Designing a minibinder against a Streptomyces polyisoprenoid-binding protein

The target is polyisoprenoid-binding protein from Streptomyces, or possibly one domain of it.

Target sequence: MSISNDSTRVPPLAGLTGVYVIDPVHSTIGFSVRHAMITNVRGRFTAFEGLLKLDGSRPSRSEAYLSVQTGSLETGNGERDAHLTGPDFLDSSTFPLMSFRSTGCLDAGGGRFRVSGYLRIKDIELPIRLDLELGGASRDAAGNHRVGFEGSAVLRRADWGLDRNAGPAAGGALIDDKVKLILDVSAVRLNQALAA

Starting binder: MLKLFYEEYKKRGKDAKFSFFFYLAILVFFDSGLDLSYEEFLKLAKEKLKALGVEDEAEKISEKDFKRFKKIMEVYFKDFFEERKKR

Backbone model:
């Protein structure tokens, strides 16, 4: 049988079964929010850890976990970062970790996946859906098997109680309730790491 | 990969600490299973770091973090460890 595109010739996760550890050097856990309806304020969390459990034969059984240190938030403005990690917003001293745990994975075709799960921010855990796209798989120079995913989601910060003023430096009332999560994940298969 | 995670920890300090410790814990749990005391875990973690010459870094993993890492393995890799028990 001859098939003209990648998604119909090989199942999207074929040959990729395994447990993968997120590589923080080559991954970005980011977000974007509209300011004053004109421009985007972009940020990232620089300290995180995570796992991908990929099932090549049954992609719907694949799982993902991500934990992020909320105090590692950076937006390029120190005063804004201090407000966003302070008690009126993320309150990082009380809630040092934000986490995502998957509960389902839908193979949407063409290397695209819709991953359902729960996002905990502070003391509130709510369902969200991530749109992921497999960017590729390769072996790196050290022989490690790697996978890459690009991900996104839109969430409303008010759902997690993040609609209190973060102070004038954070652009309070001018910042949109919608937050776009922007994820670029590179992960290394554990089997190769153990062989070293 | 352990060396690469450690080099990031050296470069970025506390911001990369938990990614390094998490990876180290994963290596120990996958080799030795989840039925470990904190003391046994630390011993095995030090052995993993021996080739890098930084065994004492394992002692910076608190018992609270050990329990958190263990819980993550129990939740997300239950089938892997249950298969080992059935052998």
């Amino acid at each position: 049988m001859s098939i003209s595109n990648d998604s119909t010739r090989v199942p999207p996760l074929a040959g990729l079964t395994g447990v993968y550890v997120i590589d923080p050097v080559h991954s970005t856990i980011g977000f974007s929010v509209r300011h004053a309806m004109i421009t985007n304020v972009r940020g990232r969390f620089t300290a995180f850890e995570g796992l991908l459990k990929l099932d090549g034969s049954r992609p719907s059984r694949s799982e993902a976990y991500l934990s992020v240190q909320t105090g590692s938030l950076e937006t390029g403005n120190g005063e804004r970062d201090a407000h966003l990690t302070g008690p009126d917003f993320l309150d990082s001293s009380t809630f040092p970790l934000m986490s995502f745990r998957s509960t389902g994975c839908l193979d949407a075709g063409g290397g695209r996946f819709r991953v359902s799960g729960y996002l905990r921010i502070k003391d509130i855990e709510l369902p969200i859906r991530l749109d992921l796209e497999l960017g590729g798989a390769s072996r790196d120079a050290a022989g490690n098997h790697r996978v890459g995913f690009e991900g996104s989601a839109v969430l409303r910060r008010a759902d997690w109680g993040l609609d209190r003023n973060a102070g004038p430096a954070a652009g309070g009332a001018l910042i949109d309730d919608k937050v776009k999560l922007i994820l670029d994940v590179s992960a290394v298969r554990l089997n190769q790491a153990l062989a070293a | 990969m352990l060396k690469l995670f450690y080099e990031e920890y050296k470069k970025r300090g506390k911001d990369a600490k938990f990614s390094f410790f998490f990876y180290l814990a994963i290596l120990v749990f996958f080799d030795s299973g989840l039925d470990l005391s904190y003391e046994e875990f630390l011993k095995l973690a030090k052995e993993k770091l021996k080739a890098l010459g930084v065994e004492d870094e394992a002692e910076k993993i608190s018992e609270k973090d050990f329990k958190r890492f263990k819980k993550i393995m129990e939740v997300y890799f239950k089938d892997f460890f249950e298969e080992r028990k059935k052998r």

All structures and binding outcomes below come from computation, and none has been measured.

Step 1. Problem: The reference, meaning the best design so far, is initially the starting binder. Its I72, in helix 5, rests against target Y65. What does the mutation I72L do?

Solution: The variant is inferior by the score and is set aside. It cannot be placed reliably on the target. Leucine matches isoleucine in size but branches farther from the backbone, so shape may matter here.

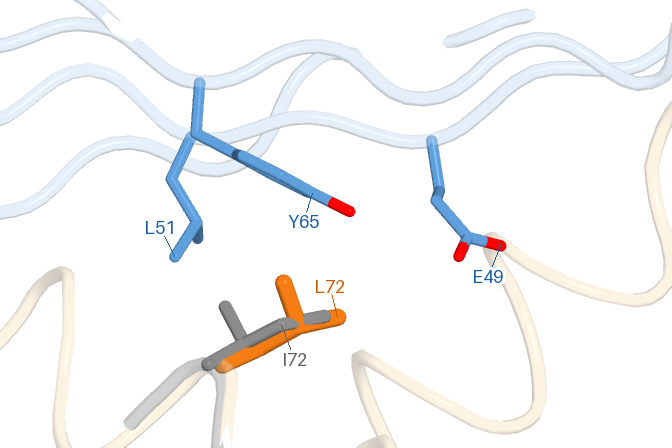
I72L near target E49, L51 and Y65, with the variant overlaid on the reference pose, the old side chain gray, the new one orange and target residues blue. Dashes in these pictures mark polar contacts in a single prediction; only those that persist from model to model count as bonds in the text.

Step 2. Problem: Binder F18 in helix 2 touches target Q69, while binder R68 in helix 5 forms a salt bridge with target E49 and leans on target L97. How does F18T/R68K fare?

Solution: The pair is expected to reduce affinity and is dropped. The binding arrangement becomes uncertain. Threonine offers less surface than phenylalanine, and lysine keeps arginine's charge with less reach, but neither mutation can be blamed individually.

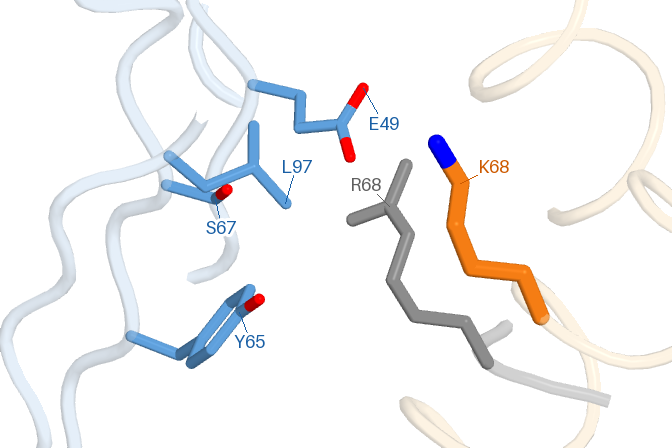
R68K beside target E49, Y65, S67 and L97.

Step 3. Problem: Binder Y76, in helix 5, lies against target Y65. What follows from Y76V?

Solution: By the score the two designs are about level, so the reference stays. Valine contacts target L51, K53 and Y65, and a backbone hydrogen bond forms to K53. These gains may merely offset the loss of the large ring.

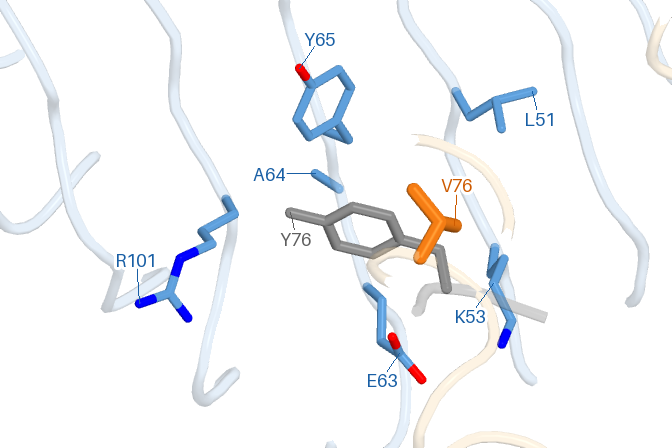
Y76V among target L51, K53, E63, A64, Y65 and R101.

Step 4. Problem: Binder D31, in helix 2, only grazes target L194. Does D31V make a difference?

Solution: It is expected to reduce affinity and is not kept. No dependable model of the complex emerges. So faint an original contact does not explain the loss, although valine's low preference for helices could contribute.

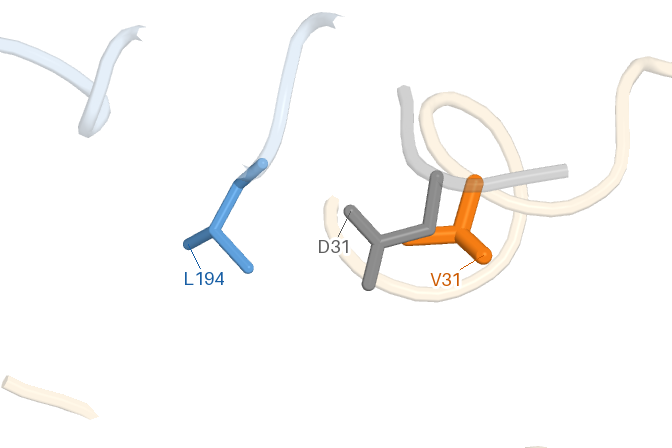
D31V next to target L194.

Step 5. Problem: Binder R68 pairs its charge with target E49 and touches target L97. What is the effect of R68M?

Solution: Methionine is inferior by the score, and arginine stays. The variant has no clear placement on the target. A long nonpolar chain could still meet L97 but cannot form the salt bridge, which is the likely cost.

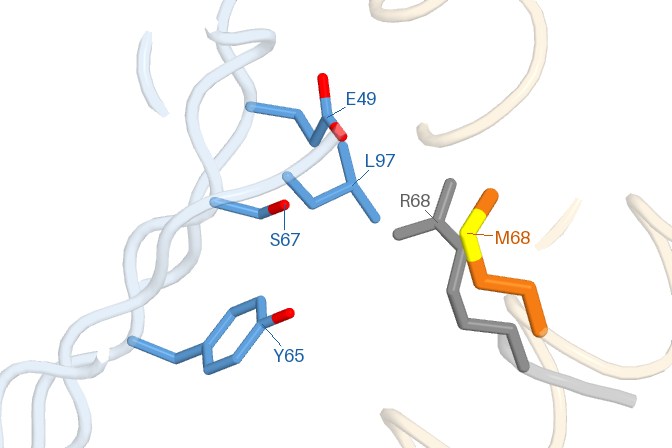
R68M with target E49, Y65, S67 and L97.

Step 6. Problem: R68V puts a short, branched side chain where the binder's arginine meets target E49 and L97. How does it compare?

Solution: Reduced affinity is expected, so the reference holds. Again the binder's position is unresolved. Both a long and a short nonpolar replacement fall behind, suggesting that this site favors arginine's combination of charge and reach.

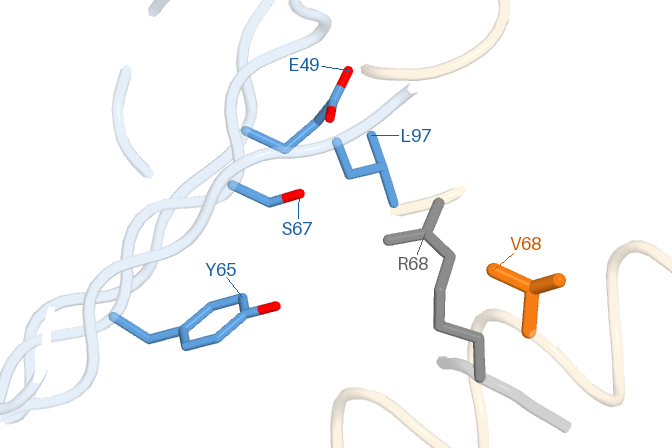
R68V with target E49, Y65, S67 and L97.

Step 7. Problem: The reference still carries Y76, whose partner is target Y65. What happens with Y76M?

Solution: This variant is far superior by the score and becomes the reference. Methionine contacts target L51, E63, A64 and Y65, with a backbone hydrogen bond to target K53, and binder F22 now reaches Y65 too. Valine makes that hydrogen bond without a net gain, so the advantage probably comes from a flexible side chain fitting across the neighboring target strands.

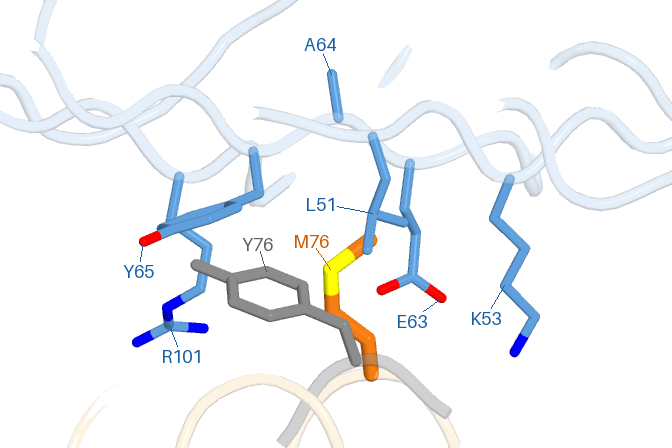
Y76M among target L51, K53, E63, A64, Y65 and R101.

Step 8. Problem: With M76 in place, binder I72 touches target Y65 and R101. What does I72L do in this setting?

Solution: Leucine is again inferior by the score and is discarded. It keeps Y65 but loses R101, and packing also disappears between binder R12 and target V25 and between binder D15 and target T46. Its shape may disturb how the whole binder sits.

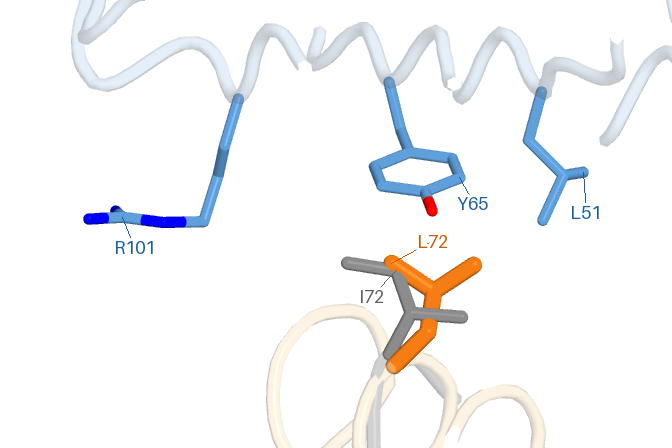
I72L near target L51, Y65 and R101.

Step 9. Problem: Binder D15, in a loop, rests on target T46 and hydrogen-bonds to it. How does D15L fare?

Solution: It is expected to reduce affinity sharply, so aspartate remains. Leucine still touches T46, but the hydrogen bond is gone. Binder F22 also loses target Y65, and binder F30 loses target L190. The polar link seems to help hold the adjoining helix in position.

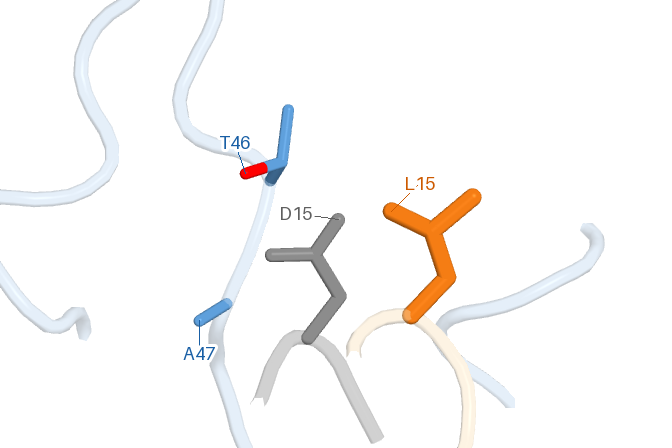
D15L beside target T46 and A47.

Step 10. Problem: In binder helix 2, Y23 covers target V21 and L190, and F30 meets target L190 and L194. What comes of Y23N/F30N?

Solution: The double mutant is far inferior by the score and is rejected. Its bound arrangement cannot be predicted with confidence. Small polar asparagines probably cover this hydrophobic patch poorly compared with aromatic rings, though the share of each mutation is unknown.

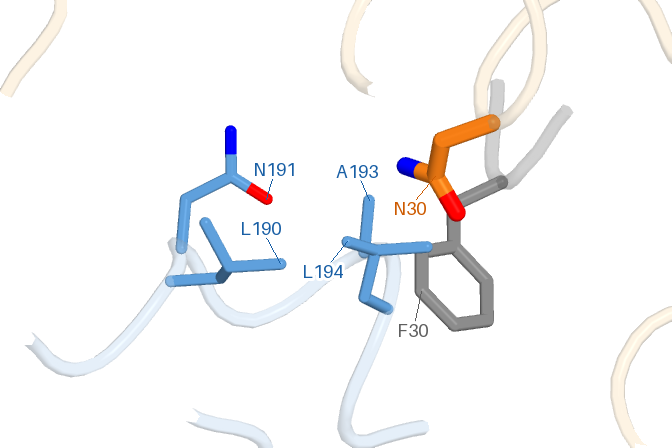
F30N near target L190, N191, A193 and L194.

Step 11. Problem: Binder D15 touches and hydrogen-bonds to target T46, and binder I72 contacts target Y65 and R101. What is the result of D15N/I72V?

Solution: Predicted affinity is essentially unchanged, and the reference is retained. Asparagine preserves both interactions with T46, valine touches only Y65, and binder S19 gains a hydrogen bond to the backbone of target I22. Both mutations could be neutral, or their effects could cancel.

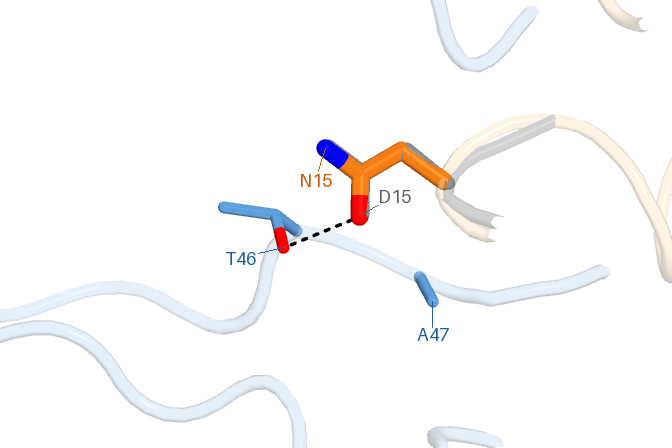
D15N beside target T46 and A47.

Step 12. Problem: Binder F5, in helix 1, sits against target V21. What does F5E do?

Solution: A large reduction in affinity is expected, and phenylalanine stays. The prediction gives no trustworthy placement for the variant. Glutamate removes a hydrophobic ring and brings a charge toward a nonpolar strand residue, where shedding water is probably costly.

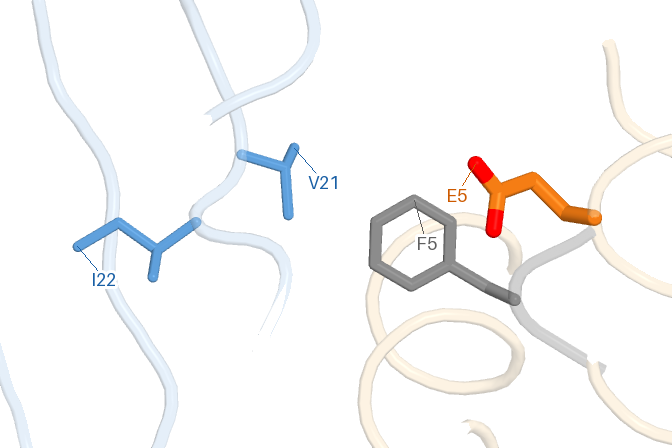
F5E next to target V21 and I22.

Step 13. Problem: In the reference, R12 of helix 1 lies against target V25. How does R12F compare?

Solution: By the score it is inferior, so it is not adopted. Phenylalanine still meets V25, but the binder shifts. Binder E8 leaves V25 and forms a salt bridge with target R146, while approaching the like charge of target D23. Binder I72 gains target E49, binder M1 loses target N144, and the hydrogen bond from binder D15 to target T46 breaks. The rearrangement apparently costs more than it returns.

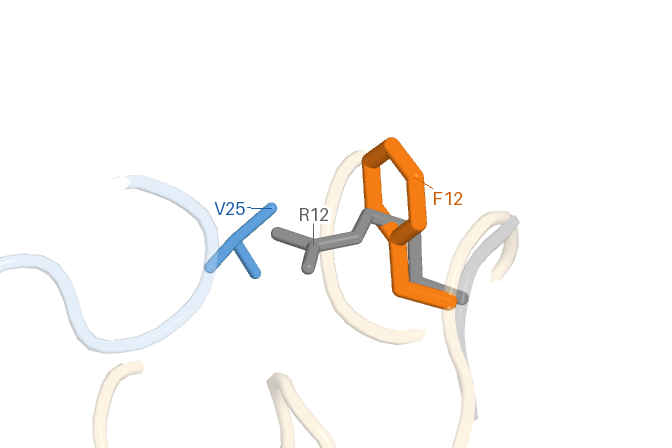
R12F at target V25, with the earlier binder overlaid on the new pose.

Step 14. Problem: Binder I72 still contacts target Y65 and R101. What happens with I72V alone?

Solution: The mutation is expected to enhance affinity and enters the reference. Valine keeps Y65 and gives up R101, while binder S19 gains a hydrogen bond to the backbone of target F48. Leucine also loses R101, so that contact does not explain the ranking; a compact side chain branched near the backbone may simply sit better. The comparison also suggests that D15N offsets this benefit in step 11.

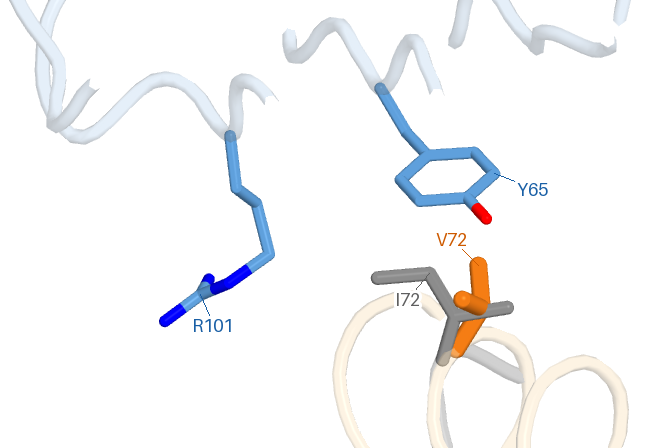
I72V beside target Y65 and R101.

Step 15. Problem: Binder S19, in helix 2, touches target P24 and hydrogen-bonds to the backbone of target F48. What follows from S19V?

Solution: Valine is far inferior by the score, leaving the reference as it is. No reliable bound structure is obtained. Valine lacks the hydroxyl and adds a branch close to the target backbone, so crowding is a plausible cause.

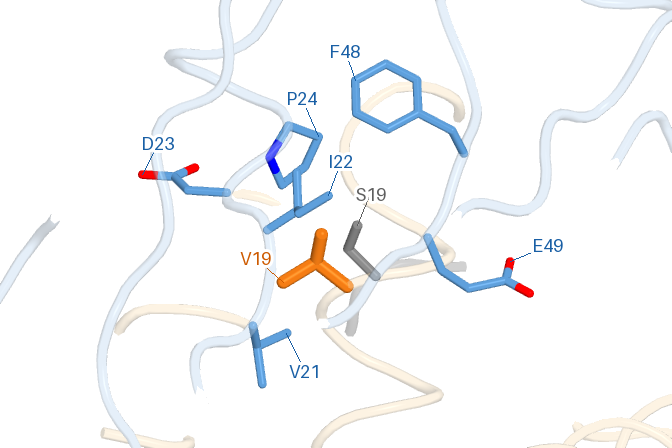
S19V, overlaid on the reference pose, near target V21, I22, D23, P24, F48 and E49.

Step 16. Problem: Binder L4, in helix 1, only brushes target N144 and R146, while binder S19 meets target P24 and bonds to the backbone of target F48. What is the effect of L4Y/S19A?

Solution: Together they are superior by the score, and both are carried forward. Tyrosine lies against target D23 and hydrogen-bonds to it. Alanine keeps P24 without the bond to F48. Neither mutation can be credited alone, but the serine hydroxyl appears dispensable in this pair, which supports bulk as the trouble with valine.

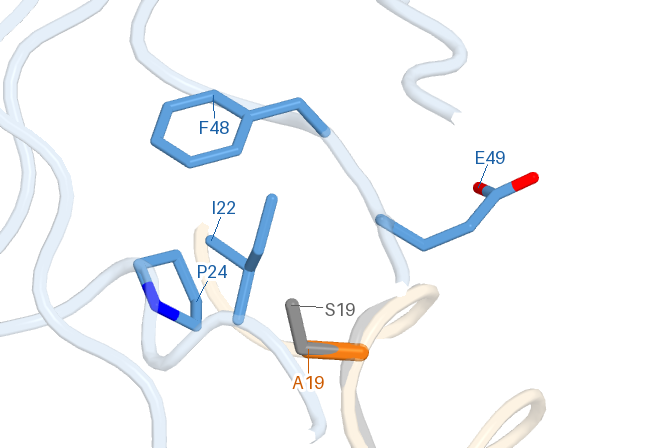
S19A near target I22, P24, F48 and E49.

Step 17. Problem: Binder F69, in helix 5, rests against target E49. How does F69M fare?

Solution: It is expected to reduce affinity, so phenylalanine is kept. Methionine makes no lasting contact with the target, although binder F18 gains target F48 and S67, and binder I26 gains target L51. The rigid ring may provide support around E49 that these additions cannot replace.

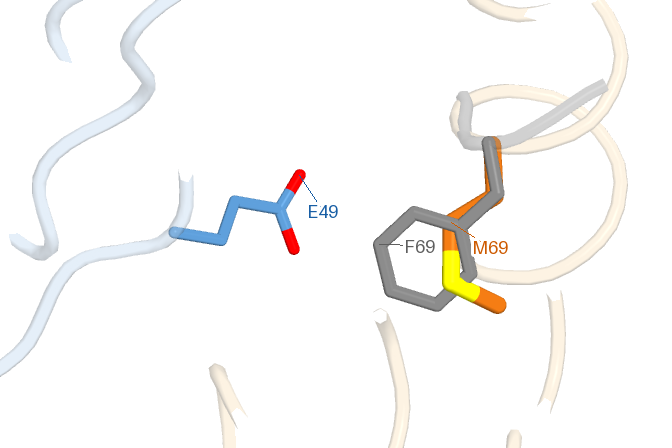
F69M beside target E49.

The best design overall is L4Y/S19A/I72V/Y76M. It is far superior to the starting binder by the score, and its interface is predicted with confidence.

Final binder: MLKYFYEEYKKRGKDAKFAFFFYLAILVFFDSGLDLSYEEFLKLAKEKLKALGVEDEAEKISEKDFKRFKKVMEVMFKDFFEERKKR

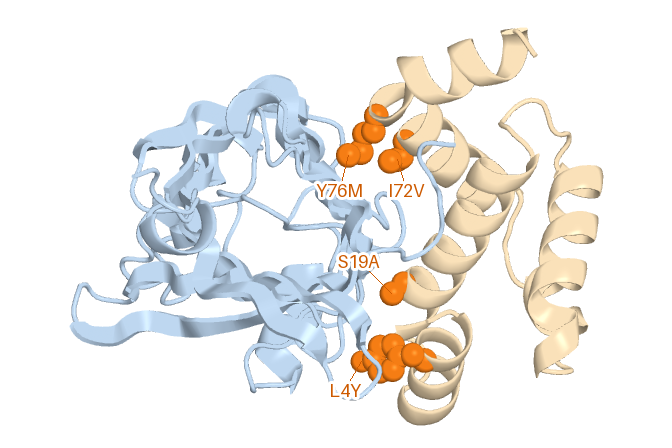
The whole final complex, with the target pale blue, the binder pale orange and the side chains that differ from the start as orange spheres.

The predictions favor a binder that covers the target's exposed strands and nearby loops with well-fitted hydrophobic side chains. Aromatic binder residues F5, Y23 and F30 together cover target V21, L190 and L194, while binder F22 and F77 gather around target L51. Near target Y65, the preferred choices are flexible methionine at binder position 76 and compact valine at 72. Binder position 69 favors phenylalanine over methionine, and position 19 favors a very small residue against target P24.

The favored polar interactions are the salt bridge from binder R68 to target E49 and the hydrogen bond from binder D15 to target T46. Binder Y4 adds a hydrogen bond to target D23, though its benefit is seen only together with S19A.

On the binder, the predictions argue against glutamate at 5, paired asparagines at 23 and 30, and nonpolar replacements for R12, D15, D31 or R68. They also disfavor valine at 19 and leucine at 72, where modest changes in shape are expected to reduce affinity.